Biochemist: The target is a glutamyl-tRNA amidotransferase sequence from Pseudomonadota: MSSLKLRLKEDQKAAMRAKAKSLLAVIRQINAAIKQIEIDQRIELDDVGVVTVLNKMVKQRRDSITQYEAAERQELADQEKLELDVIATYLPQPLSPAEIEAVIEEVVTKTGANSMQDMGKVMGQIKAKVEGRADMGDVSKLIKARLSN

The starting binder is: SREEILEAIFNALVDLLAELRERERRMEADPDPDPEAARRLDAALRAVNRAIEAVMQELQRQQ

Where do they meet?

Structural biologist: On a mostly helical face of the target. The binder's first helix lies along target S64, Q67, Y68, A70, A71 and L76, with charged partners at R73, E80 and E83. Its second helix reaches target D40, Q67 and A70. All structures and outcomes here are computed predictions, unverified by measurement.

Biochemist: Take R39H/D42I, in the second helix. R39 forms a salt bridge with target D40, while D42 has no steady partner. What is the expected effect on binding?

Structural biologist: It is expected to diminish. Neither new residue holds a contact. Shorter, mostly neutral histidine probably cannot replace arginine's charge, though D42I may share the blame.

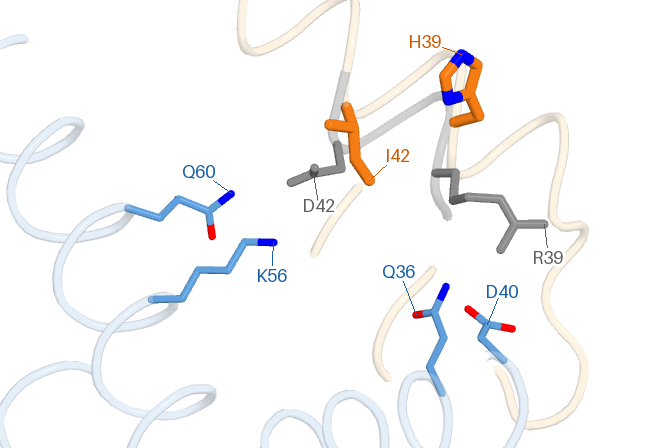
R39H/D42I near target D40 and K56, with old side chains gray, new ones orange and target residues blue. Each close-up shows one of several predicted models, with close polar atoms joined by dashes; the description keeps to bonds found in a majority of the models.

Biochemist: L17, in the first helix, rests against target S64, Q67 and Y68. Does L17S weaken binding?

Structural biologist: No, predicted binding looks unaffected. Serine hydrogen-bonds to target Y68, perhaps offsetting lost packing, including that of binder A18 against the same ring. We keep the start as the working design.

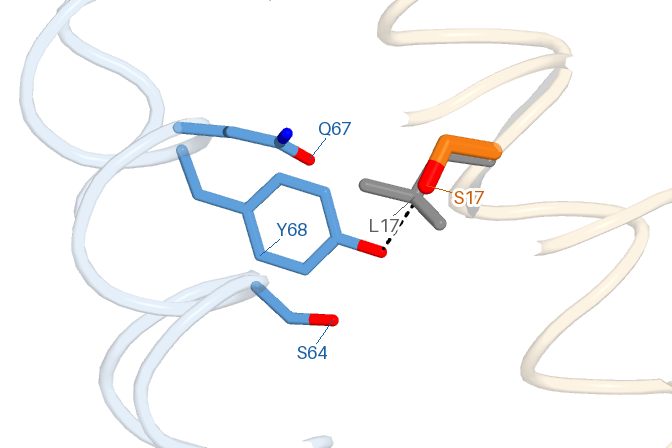
L17S with target S64, Q67 and Y68.

Biochemist: A18V/R39H changes the alanine against target Y68 and L76, plus the arginine paired with D40. Stronger or weaker?

Structural biologist: Much weaker, in the model. V18 keeps Y68 but loses L76, and H39 only grazes target Q36. New contacts elsewhere, including binder E53 near the like-charged target D63, suggest a shifted binder. Branched valine may fit poorly, but its effect isn't isolated.

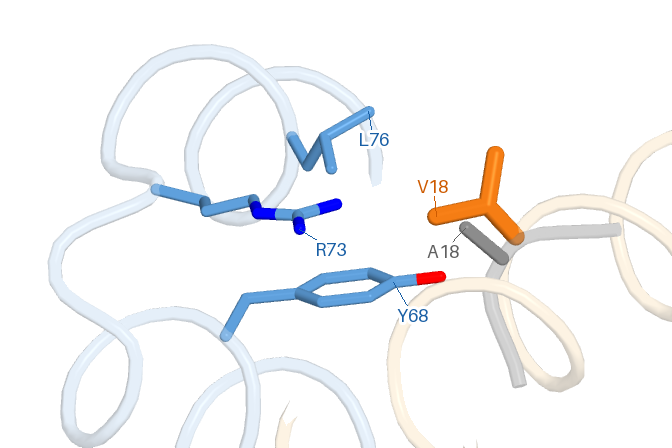
A18V with target Y68, R73 and L76.

Biochemist: What should I expect from L17A/I52L? L17 covers target S64, Q67 and Y68, and I52, in the second helix, touches Q67.

Structural biologist: Reduced binding is predicted. L52 still meets Q67, but A17 hardly reaches Y68, and binder A18 loses that contact. Alanine offers neither leucine's bulk nor serine's hydroxyl, which may matter, although I52L could contribute.

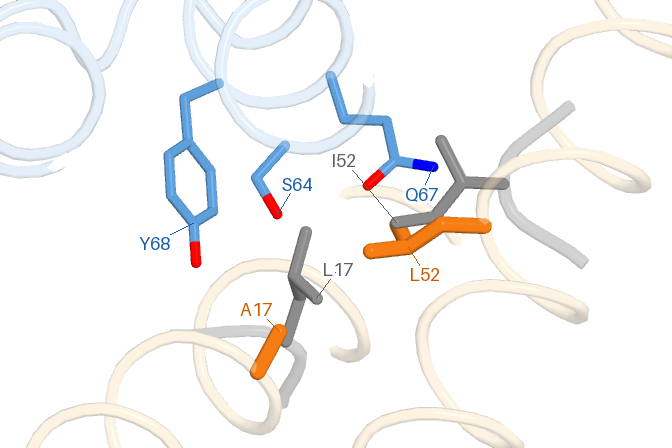
L17A/I52L with target S64, Q67 and Y68.

Biochemist: L17A/E53L trims that same leucine and replaces a second-helix glutamate that skims target Q67. Does it weaken binding?

Structural biologist: Yes, greatly, by prediction. The model cannot place the binder reliably, so no contacts explain the result or separate the edits.

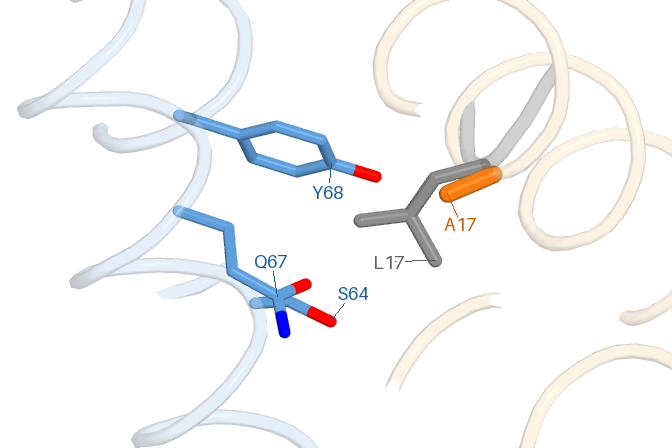
L17A with target S64, Q67 and Y68.

Biochemist: R25, in the first helix, lies against target Q79 and forms salt bridges with E80 and E83. Is R25Q a stronger binder or a weaker one?

Structural biologist: A far weaker one is predicted, with no dependable binding position. Glutamine is polar but uncharged, so it probably cannot anchor the binder at that acidic patch.

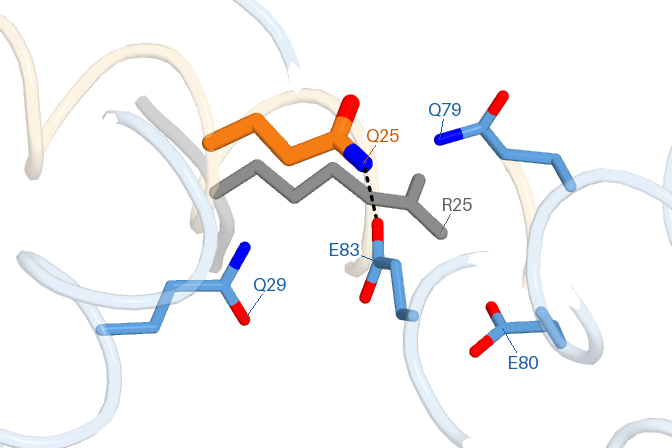
R25Q with target Q79, E80 and E83.

Biochemist: M56, late in the second helix, leans on target A70. What is the expected effect of M56F?

Structural biologist: A large loss of binding, with the placement left uncertain. A rigid ring might not fit where flexible methionine does, but no contacts confirm that.

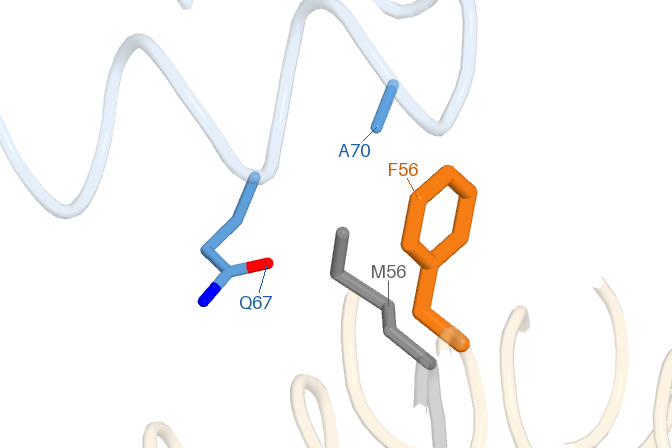
M56F with target Q67 and A70.

Biochemist: F10, early in the first helix, covers target A70 and A71. Does F10M weaken binding?

Structural biologist: Yes, the predicted drop is large. Methionine makes no lasting contact. The small alanines probably present a shallow surface that suits a broad, flat ring.

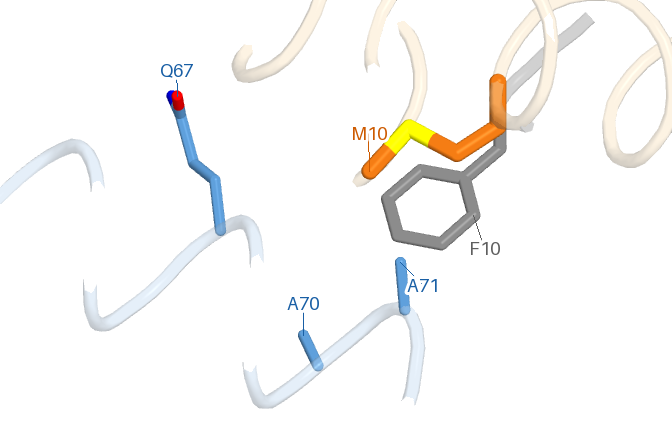
F10M with target A70 and A71.

Biochemist: R25F puts a ring in place of the arginine facing target Q79, E80 and E83. Stronger or weaker?

Structural biologist: Far weaker, as modelled, and the binder finds no convincing position. Hydrophobic bulk seems a poor substitute for charge beside those carboxylates.

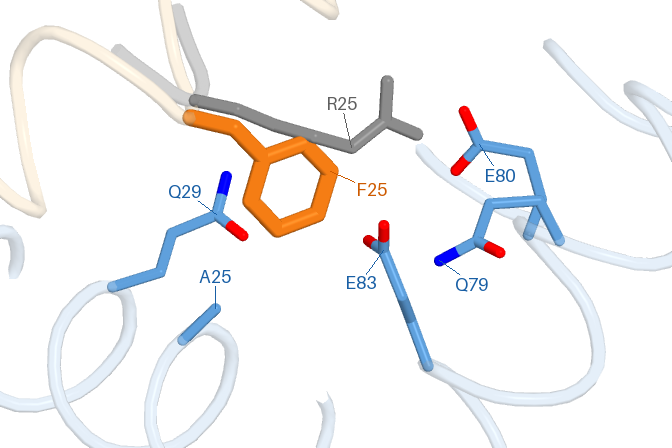
R25F with target Q79, E80 and E83.

Biochemist: P31D/M56R changes a loop proline that brushes target K35 and the methionine on A70. What is the expected effect?

Structural biologist: It is expected to enhance binding, and this becomes the working design. D31 makes a backbone hydrogen bond with K35, R56 keeps the A70 contact, and binder R25 now also touches target Q29. Arginine's flexible stem may stand in for methionine, but neither edit can take sole credit.

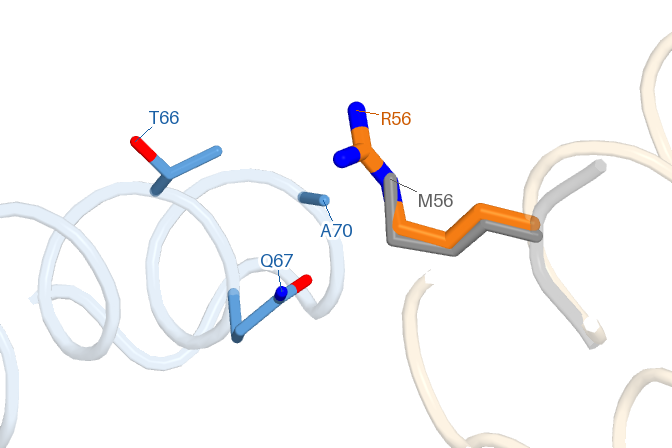
M56R with target T66, Q67 and A70.

Biochemist: So R25 touches target Q29 and Q79 while pairing with E80 and E83. Does R25M weaken binding?

Structural biologist: Yes, sharply, in the prediction. Methionine meets target A25 and E83, but the salt bridges vanish, as do the contacts of binder E24, E28 and P35 with target Q60, A32 and Q36. Length without charge appears insufficient.

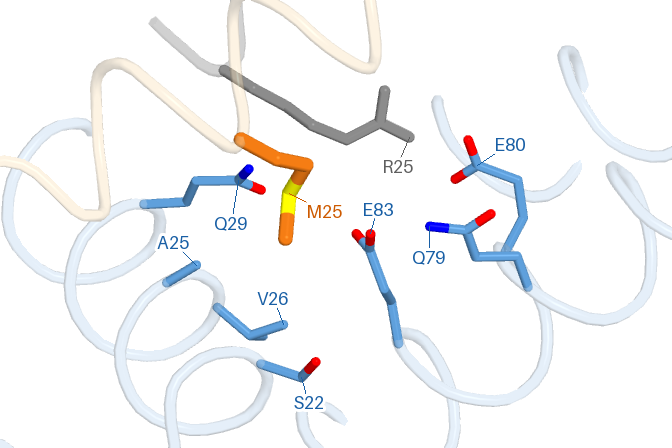
R25M with target A25, E80 and E83.

Biochemist: N49, in the second helix, only skirts target D63, S64 and Q67. Is N49F stronger or weaker than the working design?

Structural biologist: Stronger, by prediction, so we carry it forward. The ring lies against all of those and target Q60, probably filling space that asparagine leaves open. That apparently outweighs the contacts binder L17, E24 and R25 lose with target S64, Q60 and Q29.

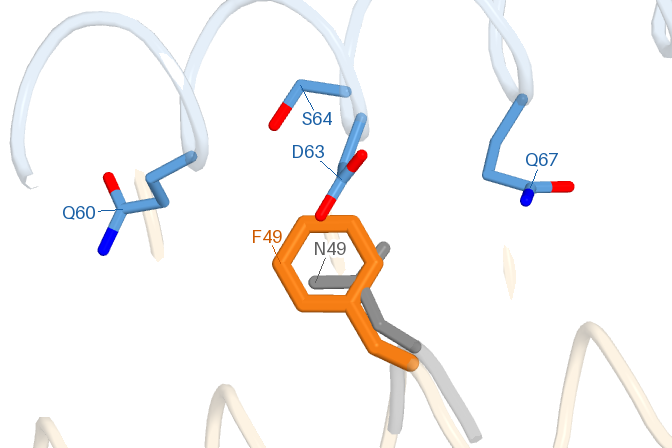
N49F with target Q60, D63, S64 and Q67.

Biochemist: D15, in the first helix, forms a salt bridge with target R73. What is D15E expected to do?

Structural biologist: To have essentially no effect, so D15 stays. Glutamate keeps the bridge, and the long target arginine can presumably accommodate either acid.

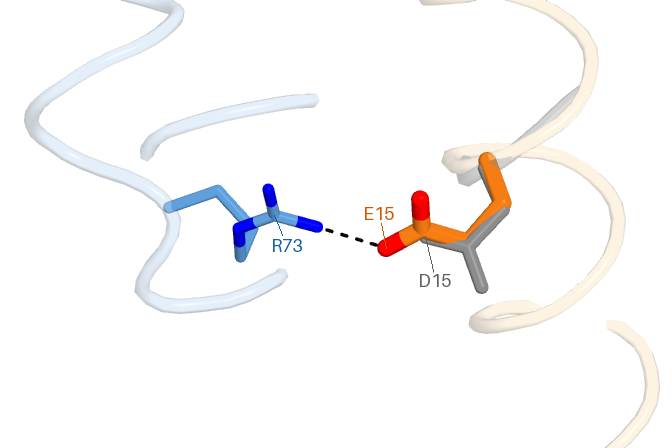
D15E with target R73.

Biochemist: P35, at the start of the second helix, has a backbone hydrogen bond with target Q36. Does P35N weaken binding?

Structural biologist: No, modelled binding is about level, and we keep proline. Asparagine settles against Q36. Binder R21 gains a hydrogen bond to target Q29 while binder E28 loses Q29 and A32, so the shifts may cancel.

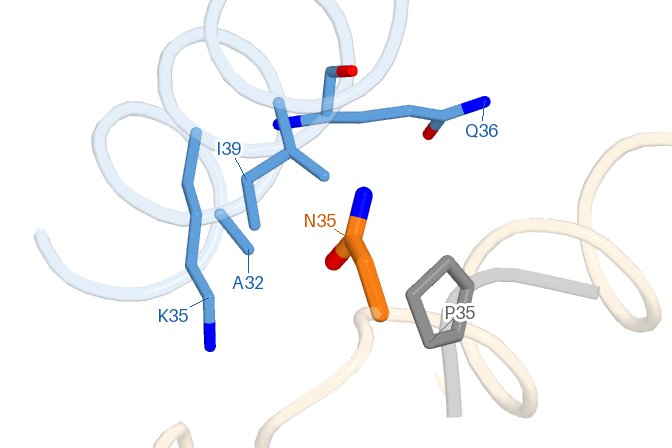
P35N with target A32, K35, Q36 and I39.

Biochemist: E22, in the first helix, has no regular target partner. Is E22Y stronger or weaker?

Structural biologist: Neither; it is predicted to bind equivalently, and isn't kept. Tyrosine finds no partner either, and binder F49 slips off target Q67. The position probably contributes little to the interface.

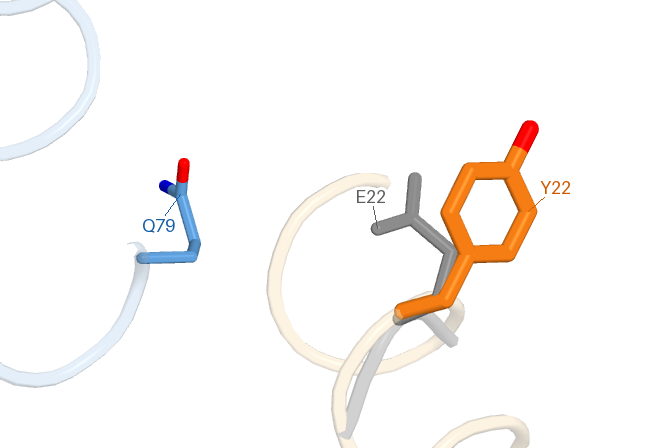
E22Y with target Q79.

Biochemist: E28, near the end of the first helix, sits against target Q29 and A32. What is the expected effect of E28Q?

Structural biologist: Improved binding is predicted, and it joins the working design. Glutamine keeps the same partners. Binder P35 and R39 gain packing with target I39 and D40, L17 trades target Q67 for S64, and F49 leaves Q67. A neutral amide may suit these uncharged partners better, though its own contacts don't explain the gain.

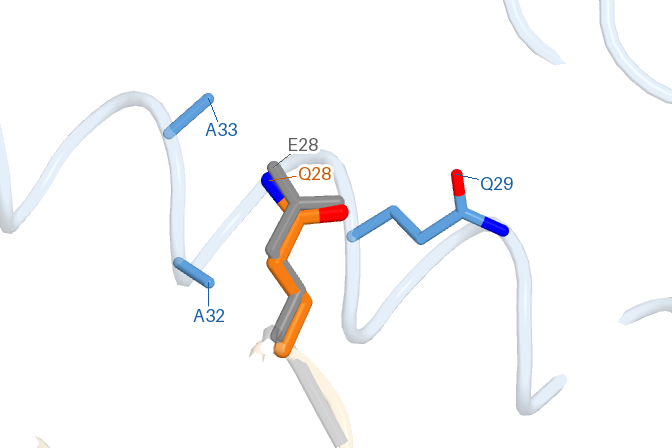
E28Q with target Q29, A32 and A33.

Biochemist: P35 now touches target I39 as well as bonding to Q36. Does P35W weaken binding?

Structural biologist: No, the prediction hardly moves, so proline remains. Tryptophan keeps those contacts and spreads over target K35 and Q36, and binder D31 pairs with target R28. But binder L17 and R39 lose packing against target S64 and D40, so extra contact here may simply be traded for contact elsewhere.

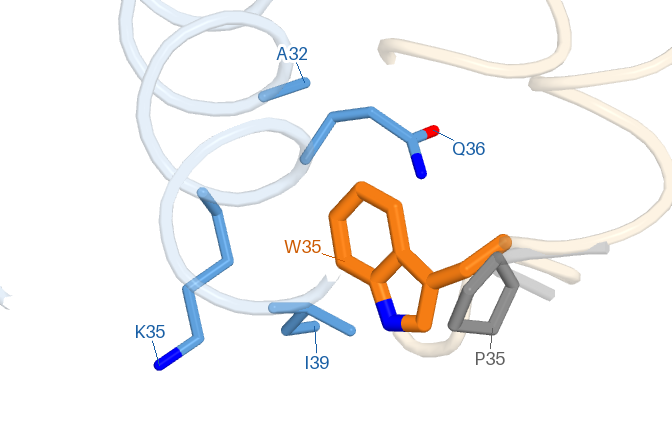
P35W with target K35, Q36 and I39.

Biochemist: F10Y adds a hydroxyl to the ring over target A70 and A71. Stronger or weaker?

Structural biologist: Weaker, the model suggests. Tyrosine keeps A71 but loses A70, and binder L17 leaves target S64. Alanine side chains offer the hydroxyl no hydrogen bond, so it may nudge the ring aside.

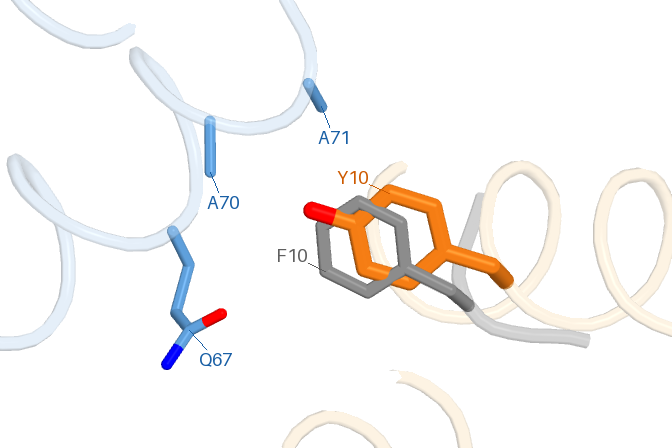
F10Y with target A70 and A71.

Biochemist: A18W/R25N replaces the alanine against target Y68 and L76 and the arginine paired with E80 and E83. What is the expected effect?

Structural biologist: Binding is expected to fall steeply, with no trustworthy placement. Losing the arginine could suffice, given the other variants there, so tryptophan's part is unknown.

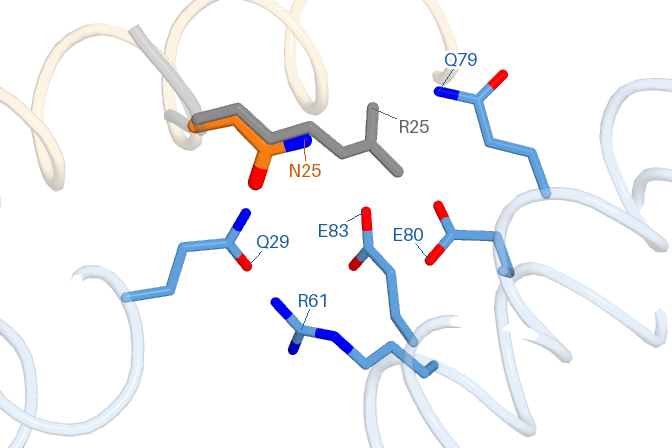
R25N with target R61, E80 and E83.

Biochemist: Which design comes out best overall?

Structural biologist: The one carrying E28Q/P31D/N49F/M56R. It is predicted to bind far better than the start, with a confidently modelled interface in which binder R56 now hydrogen-bonds to target Q67.

Its sequence is: SREEILEAIFNALVDLLAELRERERRMQADDDPDPEAARRLDAALRAVFRAIEAVRQELQRQQ

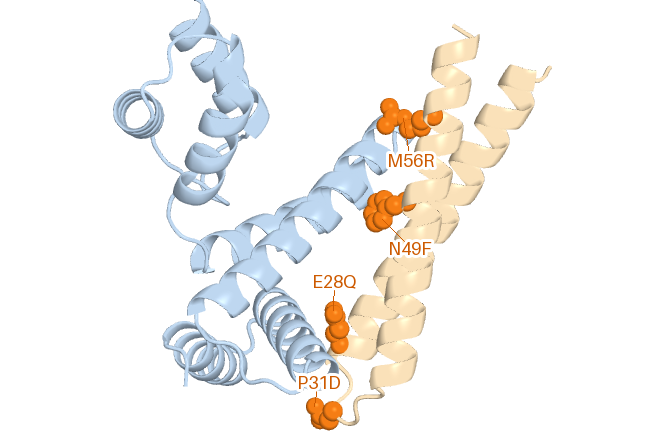
The final complex, with the target pale blue, the binder pale orange and side chains that differ from the start as orange spheres.

Biochemist: What does this target want from a binder?

Structural biologist: The predictions favor arginine at binder position 25, beside R21, facing target E80 and E83. They favor phenylalanine at 10 over target A70 and A71, and at 49 along target Q60, D63 and S64. Glutamine suits 28, and either acid at 15 pairs with target R73.

Binder V14, L17 and A18 cover target Y68, with serine tolerated at 17. The support for keeping A18 and R39, and for adding D31 and R56, comes only from paired edits. Positions 22 and 35 accept the replacements tried without predicted gain.

The predictions argue against an uncharged residue at 25, methionine or tyrosine at 10, phenylalanine at 56 and, less certainly, alanine at 17.